A tyrosine, set in a loop between a glycine and a leucine, is the landmark of this site on a helix-hairpin-helix domain-containing protein from Actinomycetes. The binder is a nanobody (VHH), numbered sequentially along its chain, as is the target. All structures here are computed, and each reported effect on binding comes from a calculation rather than an experiment.

Target sequence: MQVRALVSHHLDRGDRFDGVKIGRPATGALIDAGYLSISDLPSDLHDLASLHGVGPAALERLADARG

Starting nanobody: DVQLVESGGGLVQAGGSLGLSCAASGTISGIVRMGWYRQAPGKQREMVATSLRGGTTLYADSAKGRFTISRDNAKNTVYLQMNSLKPEDTAVYYCNYVSPDSSGNLLDYWGQGTQVTVSS

This is the structural model for those sequences.
């Protein structure tokens, strides 16, 4: 028996994260930290600022998308 | 070759507590998520709690305030403490680890599940 892993998602590491244009560095940083969608993001987006590649512009765009 | 092994399930009265744990029987590199899902008969599997590598913890609304996820990264082990249990929490609980592969896919690893039954 070898129930191991199932492919759950294929992630495009382009310049859009969950449809939001934040650039390739920020997109990759979020994916590598385990965030897969806007709804996964912390309530305080400043918590993301420690991730290399996630700058103020990306945070602003994520905040705008979240409403 | 990796297997996830849950433990801690069982029968408990409403208002009681149970602690679940899940450990990997091999090496998984690059884990980005560790979490718990559950499935009751006739329902879809739903997220209960997830711990993200970046530090965020996600809880389903039904679990907030009652359940606590924690992890031991050195042992690749994830825990779920369940307090104030209700009959509605009755389900098979599955642990889930997520890691990327070399092709850009995210791989889900699932345990076999452990039954939690909450009697009234």

In the starting model, CDR1 and CDR2 cover the target's Y35 and its neighbours, while CDR3 pairs backbone to backbone with the target strand running from L6 to H9.

The first variant is V32F+R33K, in CDR1. The binder's V32 rests on target G34, and its R33 hydrogen bonds to the G34 backbone, lies against L36 and forms a salt bridge with D40. With these changes, affinity will probably fall sharply. No reliable pose emerges. Phenylalanine may be too bulky, or lysine may be unable to reproduce arginine's spread of hydrogen bonds; the pair cannot be separated.

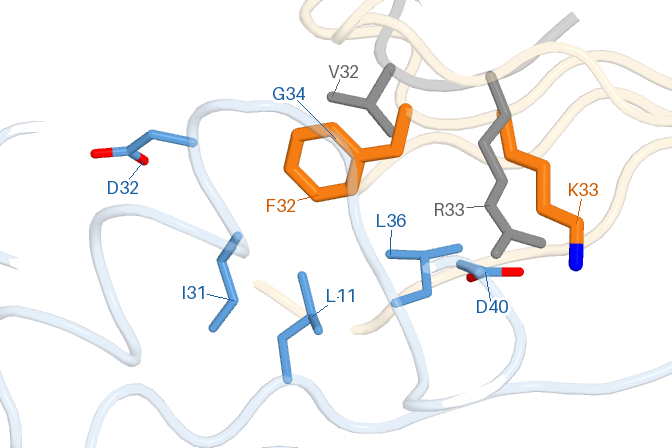
V32F+R33K near target G34, L36 and D40, with old side chains in gray, new ones in orange and target residues in blue. The close-ups each come from a single predicted structure, whose polar contacts are dashed; the discussion ignores those that don't recur across predictions.

N105Y+L107T alters CDR3, where N105 touches target V7 and hydrogen bonds to H10, and L107 covers A5 and V7. By the model's reckoning, this variant binds about as well as the start, and it is not kept. Y105 leans on H10 without the hydrogen bond, T107 has no steady partner, and the binder's L106 stops packing on H9. The contacts do not explain why these losses cost so little.

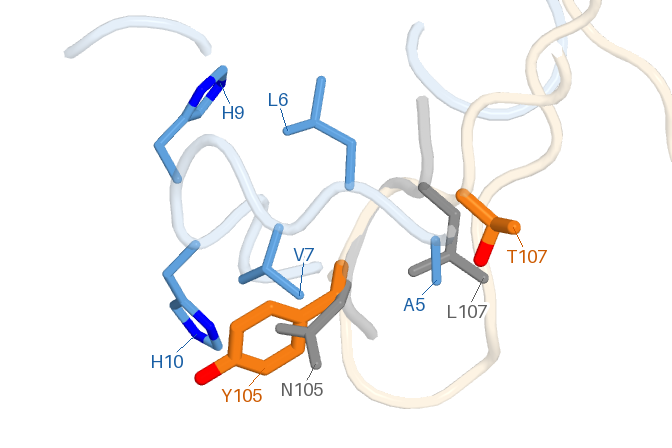
N105Y+L107T beside target A5, V7 and H10.

L52F enlarges a CDR2 leucine that sits against target G34 and Y35. Predicted binding worsens greatly, and the model cannot place the binder with confidence. Against a glycine, a side chain meets the target's backbone almost directly, so there may be no room for a rigid ring.

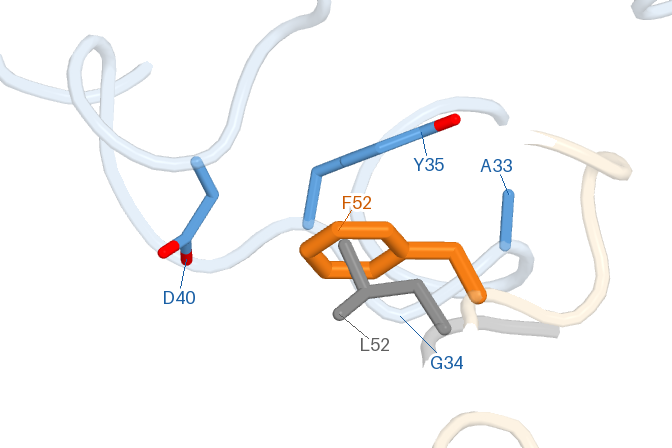
L52F next to target G34 and Y35.

L52W+N105W replaces the same leucine, along with the asparagine that touches target V7 and H10. Affinity is expected to drop steeply, again with no dependable pose. This fits a size limit at binder position 52, although W105 could also contribute.

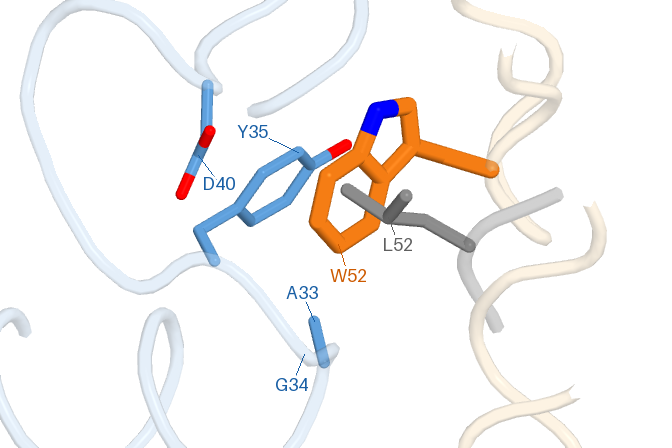
L52W next to target A33, G34 and Y35.

G54M gives a side chain to a CDR2 glycine whose backbone hydrogen bonds to that of target A33. The model rates this variant a weaker binder than the start. M54 reaches target A33 and L51, and the binder's Q3 meets target Q2. However, binder positions 53 and 54 both lose their backbone bonds to A33, and T56 no longer packs on Y35. Glycine probably allows a close approach worth more than the added hydrophobic contact.

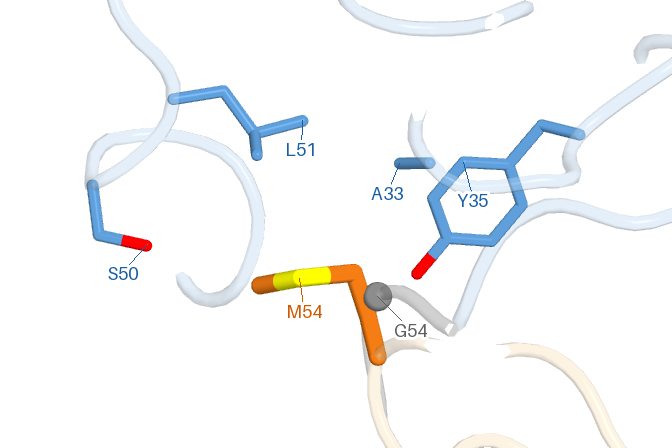
G54M near target A33 and L51.

L107K puts a charge in place of the CDR3 leucine lying over target A5 and V7. Computed binding becomes much worse, with no credible pose. Those small nonpolar residues offer nothing to compensate a charged amine, which is a likely reason.

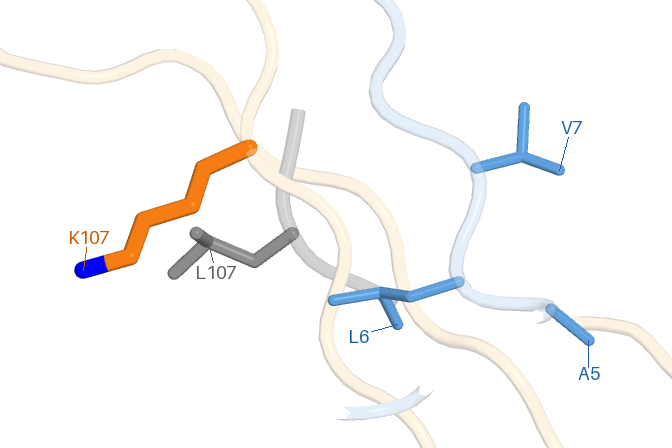
L107K beside target A5, L6 and V7.

V32L+T56L+Y109I changes a residue in each CDR. V32 touches target G34, T56 packs on and hydrogen bonds to Y35, and Y109 rests on A5. With this combination, affinity will probably increase. It becomes the best design so far, and all three changes carry forward.

The pose shifts. The binder's L32 spans target D32 and G34, L56 grazes D47, S50 and L51, and I109 settles on L6. Binder L58 now meets D47, and V98 meets G34. Binder R33 moves onto Y35, giving up L36 and its bond to the G34 backbone, while L52 leaves G34. The aliphatic side chains may favor a better overall seating, but none can be credited individually.

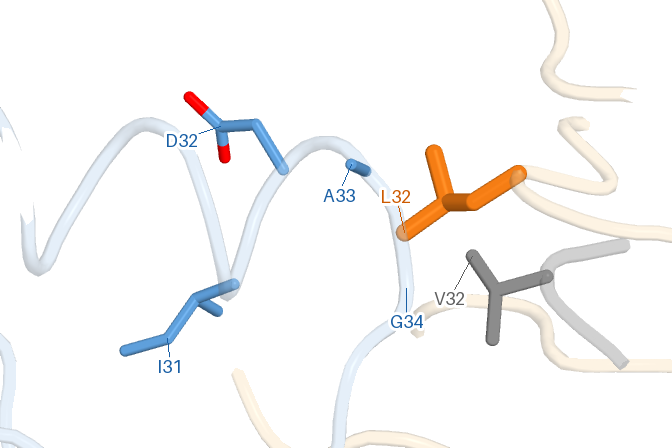
V32L beside target D32 and G34.

V98Y swaps the CDR3 valine now touching target G34 for a large aromatic residue. By the model's reckoning, the variant is far weaker than the best design so far, and its pose is uncertain. As at position 52, a ring facing this glycine probably holds the surfaces apart.

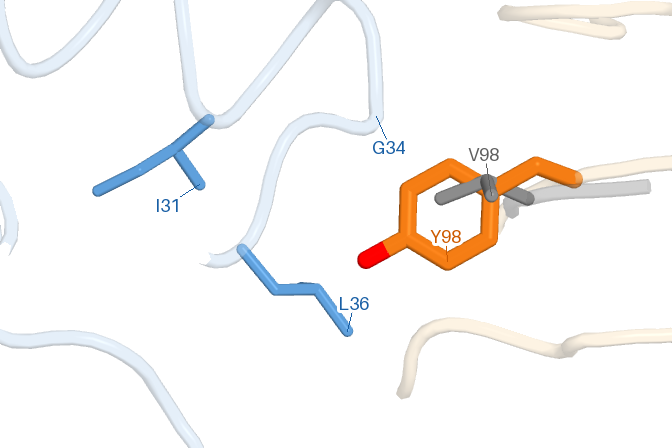
V98Y near target I31, G34 and L36.

L58F changes the CDR2 leucine that lies against target D47. Predicted binding improves, and F58 is kept in the new best design so far. The ring contacts target P42 and L48 as well as D47, and the binder's R33 regains its hydrogen bond to the G34 backbone. The proline and leucine appear to form a hydrophobic patch that the smaller side chain does not reach.

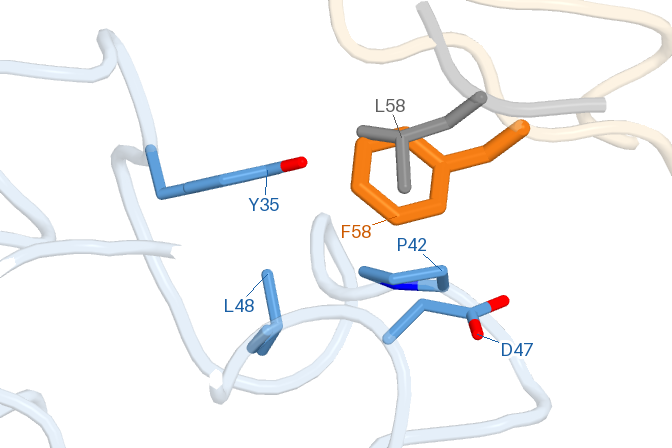
L58F among target Y35, P42, D47 and L48.

G30N+M34A changes two CDR1 residues, neither in steady contact with the target. Affinity is expected to rise, so both join the best design so far. N30 and A34 make no steady contact either, and the interface does not explain the gain. An effect on the shape of CDR1 is possible.

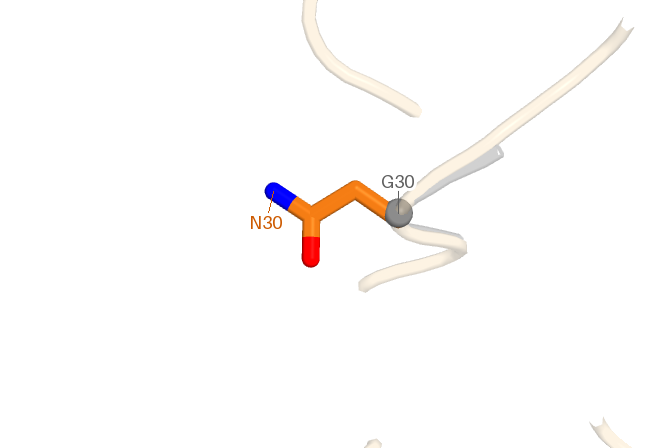
G30N, with no target residue close enough to be drawn.

R53S shortens a CDR2 arginine that by now only brushes target D32. The model finds the variant about as good a binder as the best design so far, which keeps R53. The serine has no lasting contact. Although it is near an acidic residue, the arginine seems to contribute little in this pose.

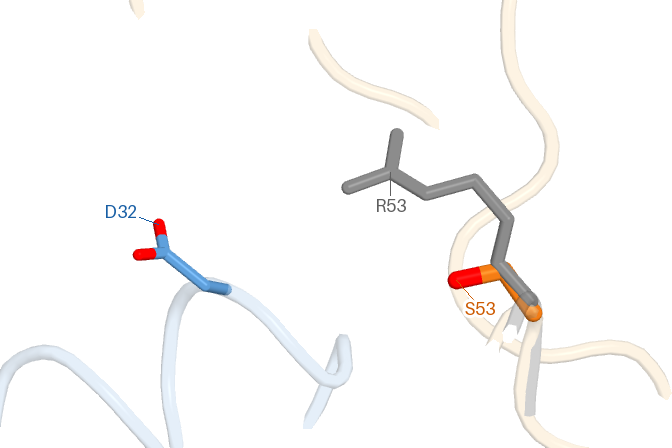
R53S near target D32.

D101L+N105T+L106Y reworks CDR3. D101 just reaches target S8, while N105 lies on H9 and H10 and hydrogen bonds to H10. L106 pairs its backbone with H9 and nestles among L11, I31, G34 and L36. Modelled binding worsens.

L101 has no steady contact, and T105 only skims S8, H9 and H10. Y106 keeps most of the leucine's contacts and hydrogen bonds to target R13, but loses G34. New contacts from the binder's N-terminus to target R4, and from V98 to L36, do not rescue the variant. The looser hold on the histidines or the altered fit at 106 could be responsible.

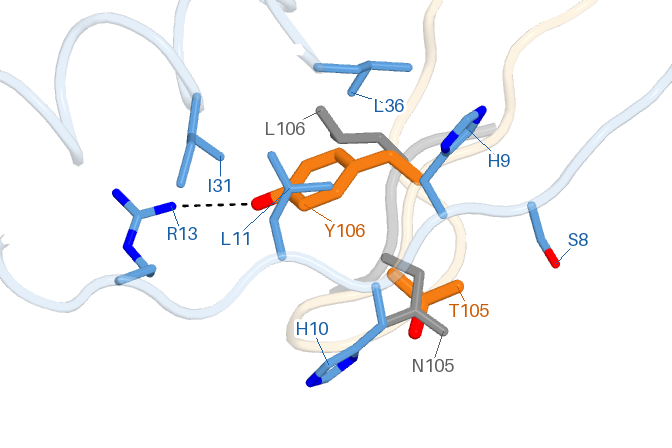
L106Y and N105T near target H9, H10, L11, R13 and I31.

L107P replaces a leucine that, in the shifted pose, rests on target S8. With this change, affinity will probably decrease greatly, and no convincing complex forms. Proline restricts the backbone and lacks an amide hydrogen, so it may distort the stretch of CDR3 that pairs with the target strand.

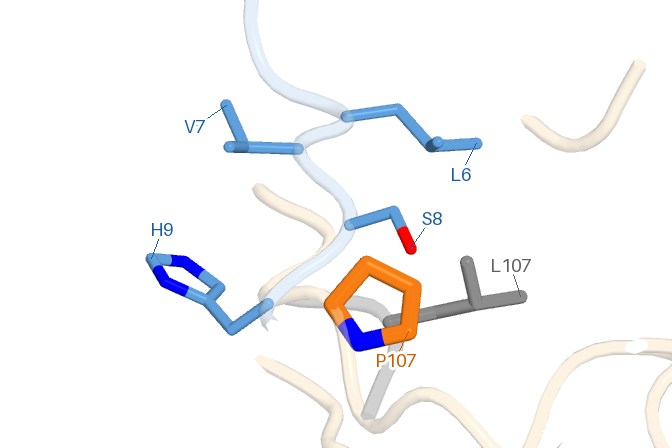
L107P laid onto the earlier design's pose, beside target L6, V7, S8 and H9.

F58K exchanges the ring on target P42, D47 and L48 for a lysine. By the model's reckoning, this is a much weaker binder than the best design so far, with no trustworthy pose. Target D40 and D47 are close, but any charge attraction apparently cannot replace hydrophobic packing.

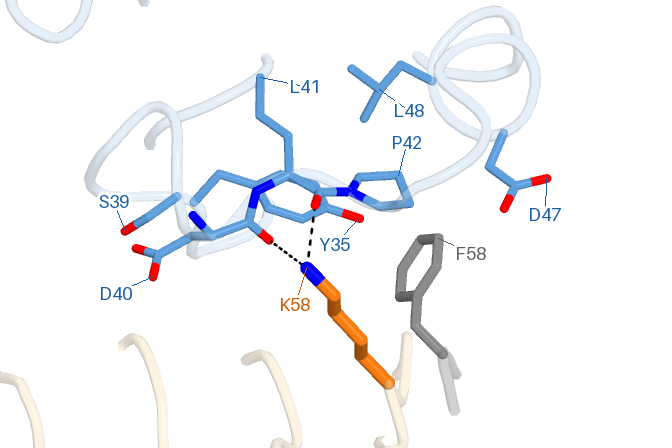
F58K near target D40, P42, D47 and L48.

P100R+N105Y changes a CDR3 proline with no steady target contact and the asparagine that engages H9 and H10. Predicted binding declines. R100 forms a salt bridge with target D32 and a hydrogen bond to the I31 backbone, but also comes near the like-charged R13. Y105 stays on both histidines without the hydrogen bond, and the binder's L106 slips off I31 and G34. Repulsion, the missing bond and the disturbed leucine may together outweigh the salt bridge.

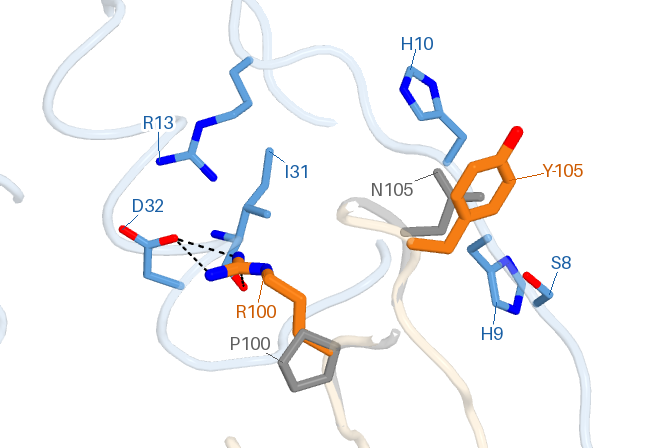
N105Y and P100R near target H9, H10, R13, I31 and D32.

L107T alone puts a smaller, polar residue in place of the leucine on target S8. Affinity is expected to decrease. T107 touches L6 instead, and the binder's D101 gains a hydrogen bond to S8. Leucine probably covers the strand better in this pose, though threonine is less disruptive than lysine or proline.

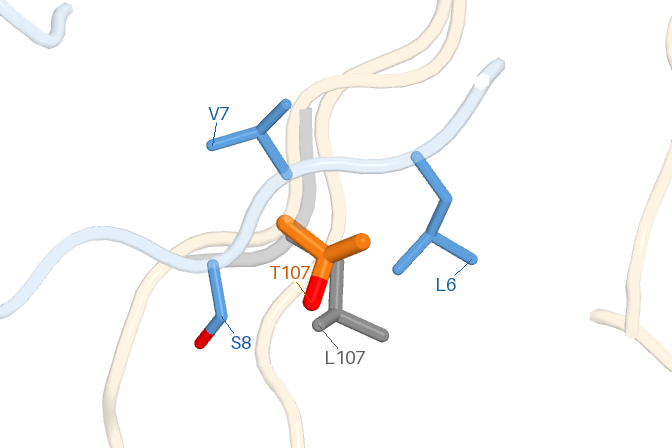
L107T beside target L6, V7 and S8.

N105Y+L107T is now applied to the best design so far, where N105 engages target H9 and H10, and L107 rests on S8. The model makes it a far weaker binder. Y105 spreads over S8, H9 and H10 with no hydrogen bond, and T107 again touches L6. The loss exceeds that of L107T alone, suggesting that the tyrosine adds a cost. The same pair is about neutral in the starting design, so tolerance seems to depend on the pose and surrounding sequence.

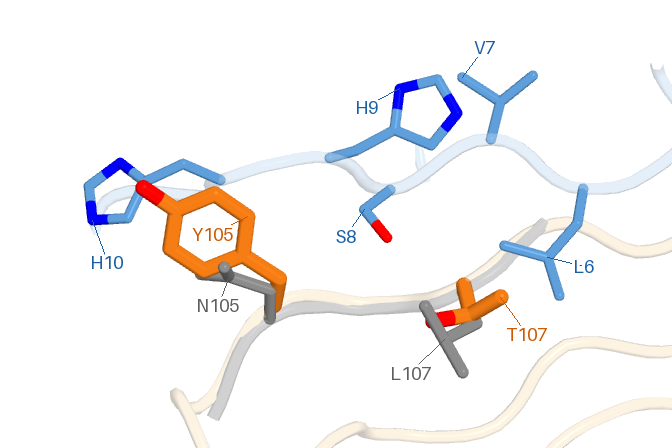
N105Y+L107T along target L6, S8, H9 and H10.

L52M+F58Q+L106E replaces three hydrophobic residues: L52 on target Y35, F58 on P42, D47 and L48, and L106 among L11, I31, G34 and L36. Computed binding worsens sharply.

M52 touches target A33, G34 and Y35. Q58 hydrogen bonds to Y35 and the D40 backbone and still touches P42, but leaves D47 and L48. E106 forms a salt bridge with R13 while lying against L11, I31 and L36. Despite some gains elsewhere, the binder's R33 loses its G34 hydrogen bond and Y35 packing, and V98 loses G34. Placing polar groups on two hydrophobic patches is the likely cost, though no single change can be blamed.

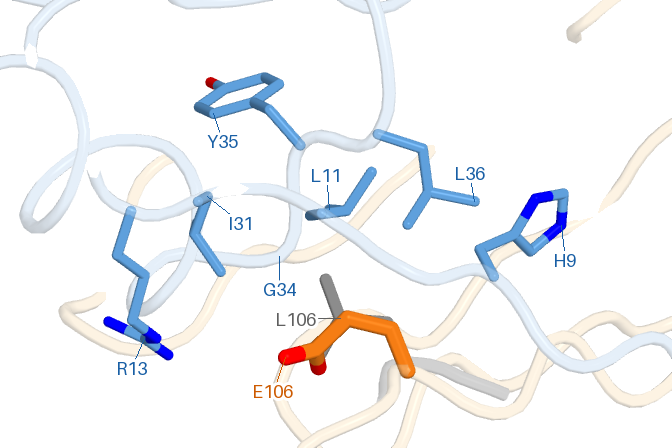
L106E among target L11, R13, I31 and L36.

The best design overall carries G30N+V32L+M34A+T56L+L58F+Y109I. It is predicted to bind far better than the start, with a confidently modelled interface.

Final nanobody: DVQLVESGGGLVQAGGSLGLSCAASGTISNILRAGWYRQAPGKQREMVATSLRGGLTFYADSAKGRFTISRDNAKNTVYLQMNSLKPEDTAVYYCNYVSPDSSGNLLDIWGQGTQVTVSS

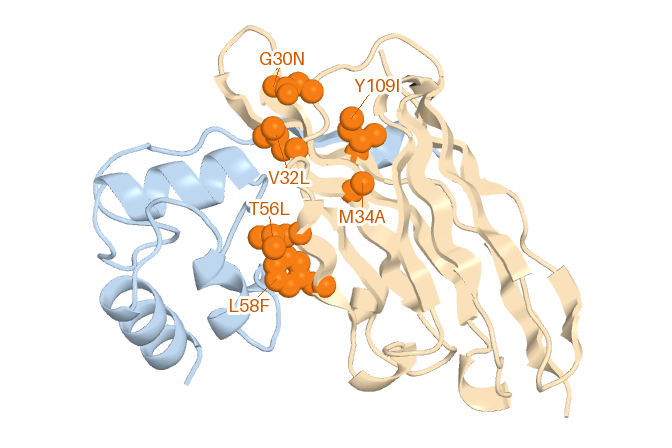
The whole final complex, with the target in pale blue, the binder in pale orange and the side chains that differ from the start as orange spheres.

Around target G34 and Y35, the predictions favor aliphatic side chains of modest size: leucine at binder positions 32 and 52, and valine at 98. Every variant with an aromatic residue at one of these positions loses its pose. Binder R33 ties the G34 backbone to D40, though it is never changed alone. The patch at target P42 and L48 prefers phenylalanine at 58 to leucine, and lysine there fares badly. Glycine is favored over methionine at 54, while 53 tolerates serine. L56, N30 and A34 belong to favorable combinations, with their individual shares unknown.

Along the target strand, the modelled interface rests on backbone pairing from binder L106, D108 and W110 to target H9, V7 and A5. The favored side chains are asparagine at 105 to bond with H10, leucine at 106 among L11, I31 and L36, and leucine at 107 over S8, with I109 lying on L6. The predictions argue against lysine or proline at 107, against rings crowding G34, and against trading close hydrophobic packing for extra salt bridges or hydrogen bonds.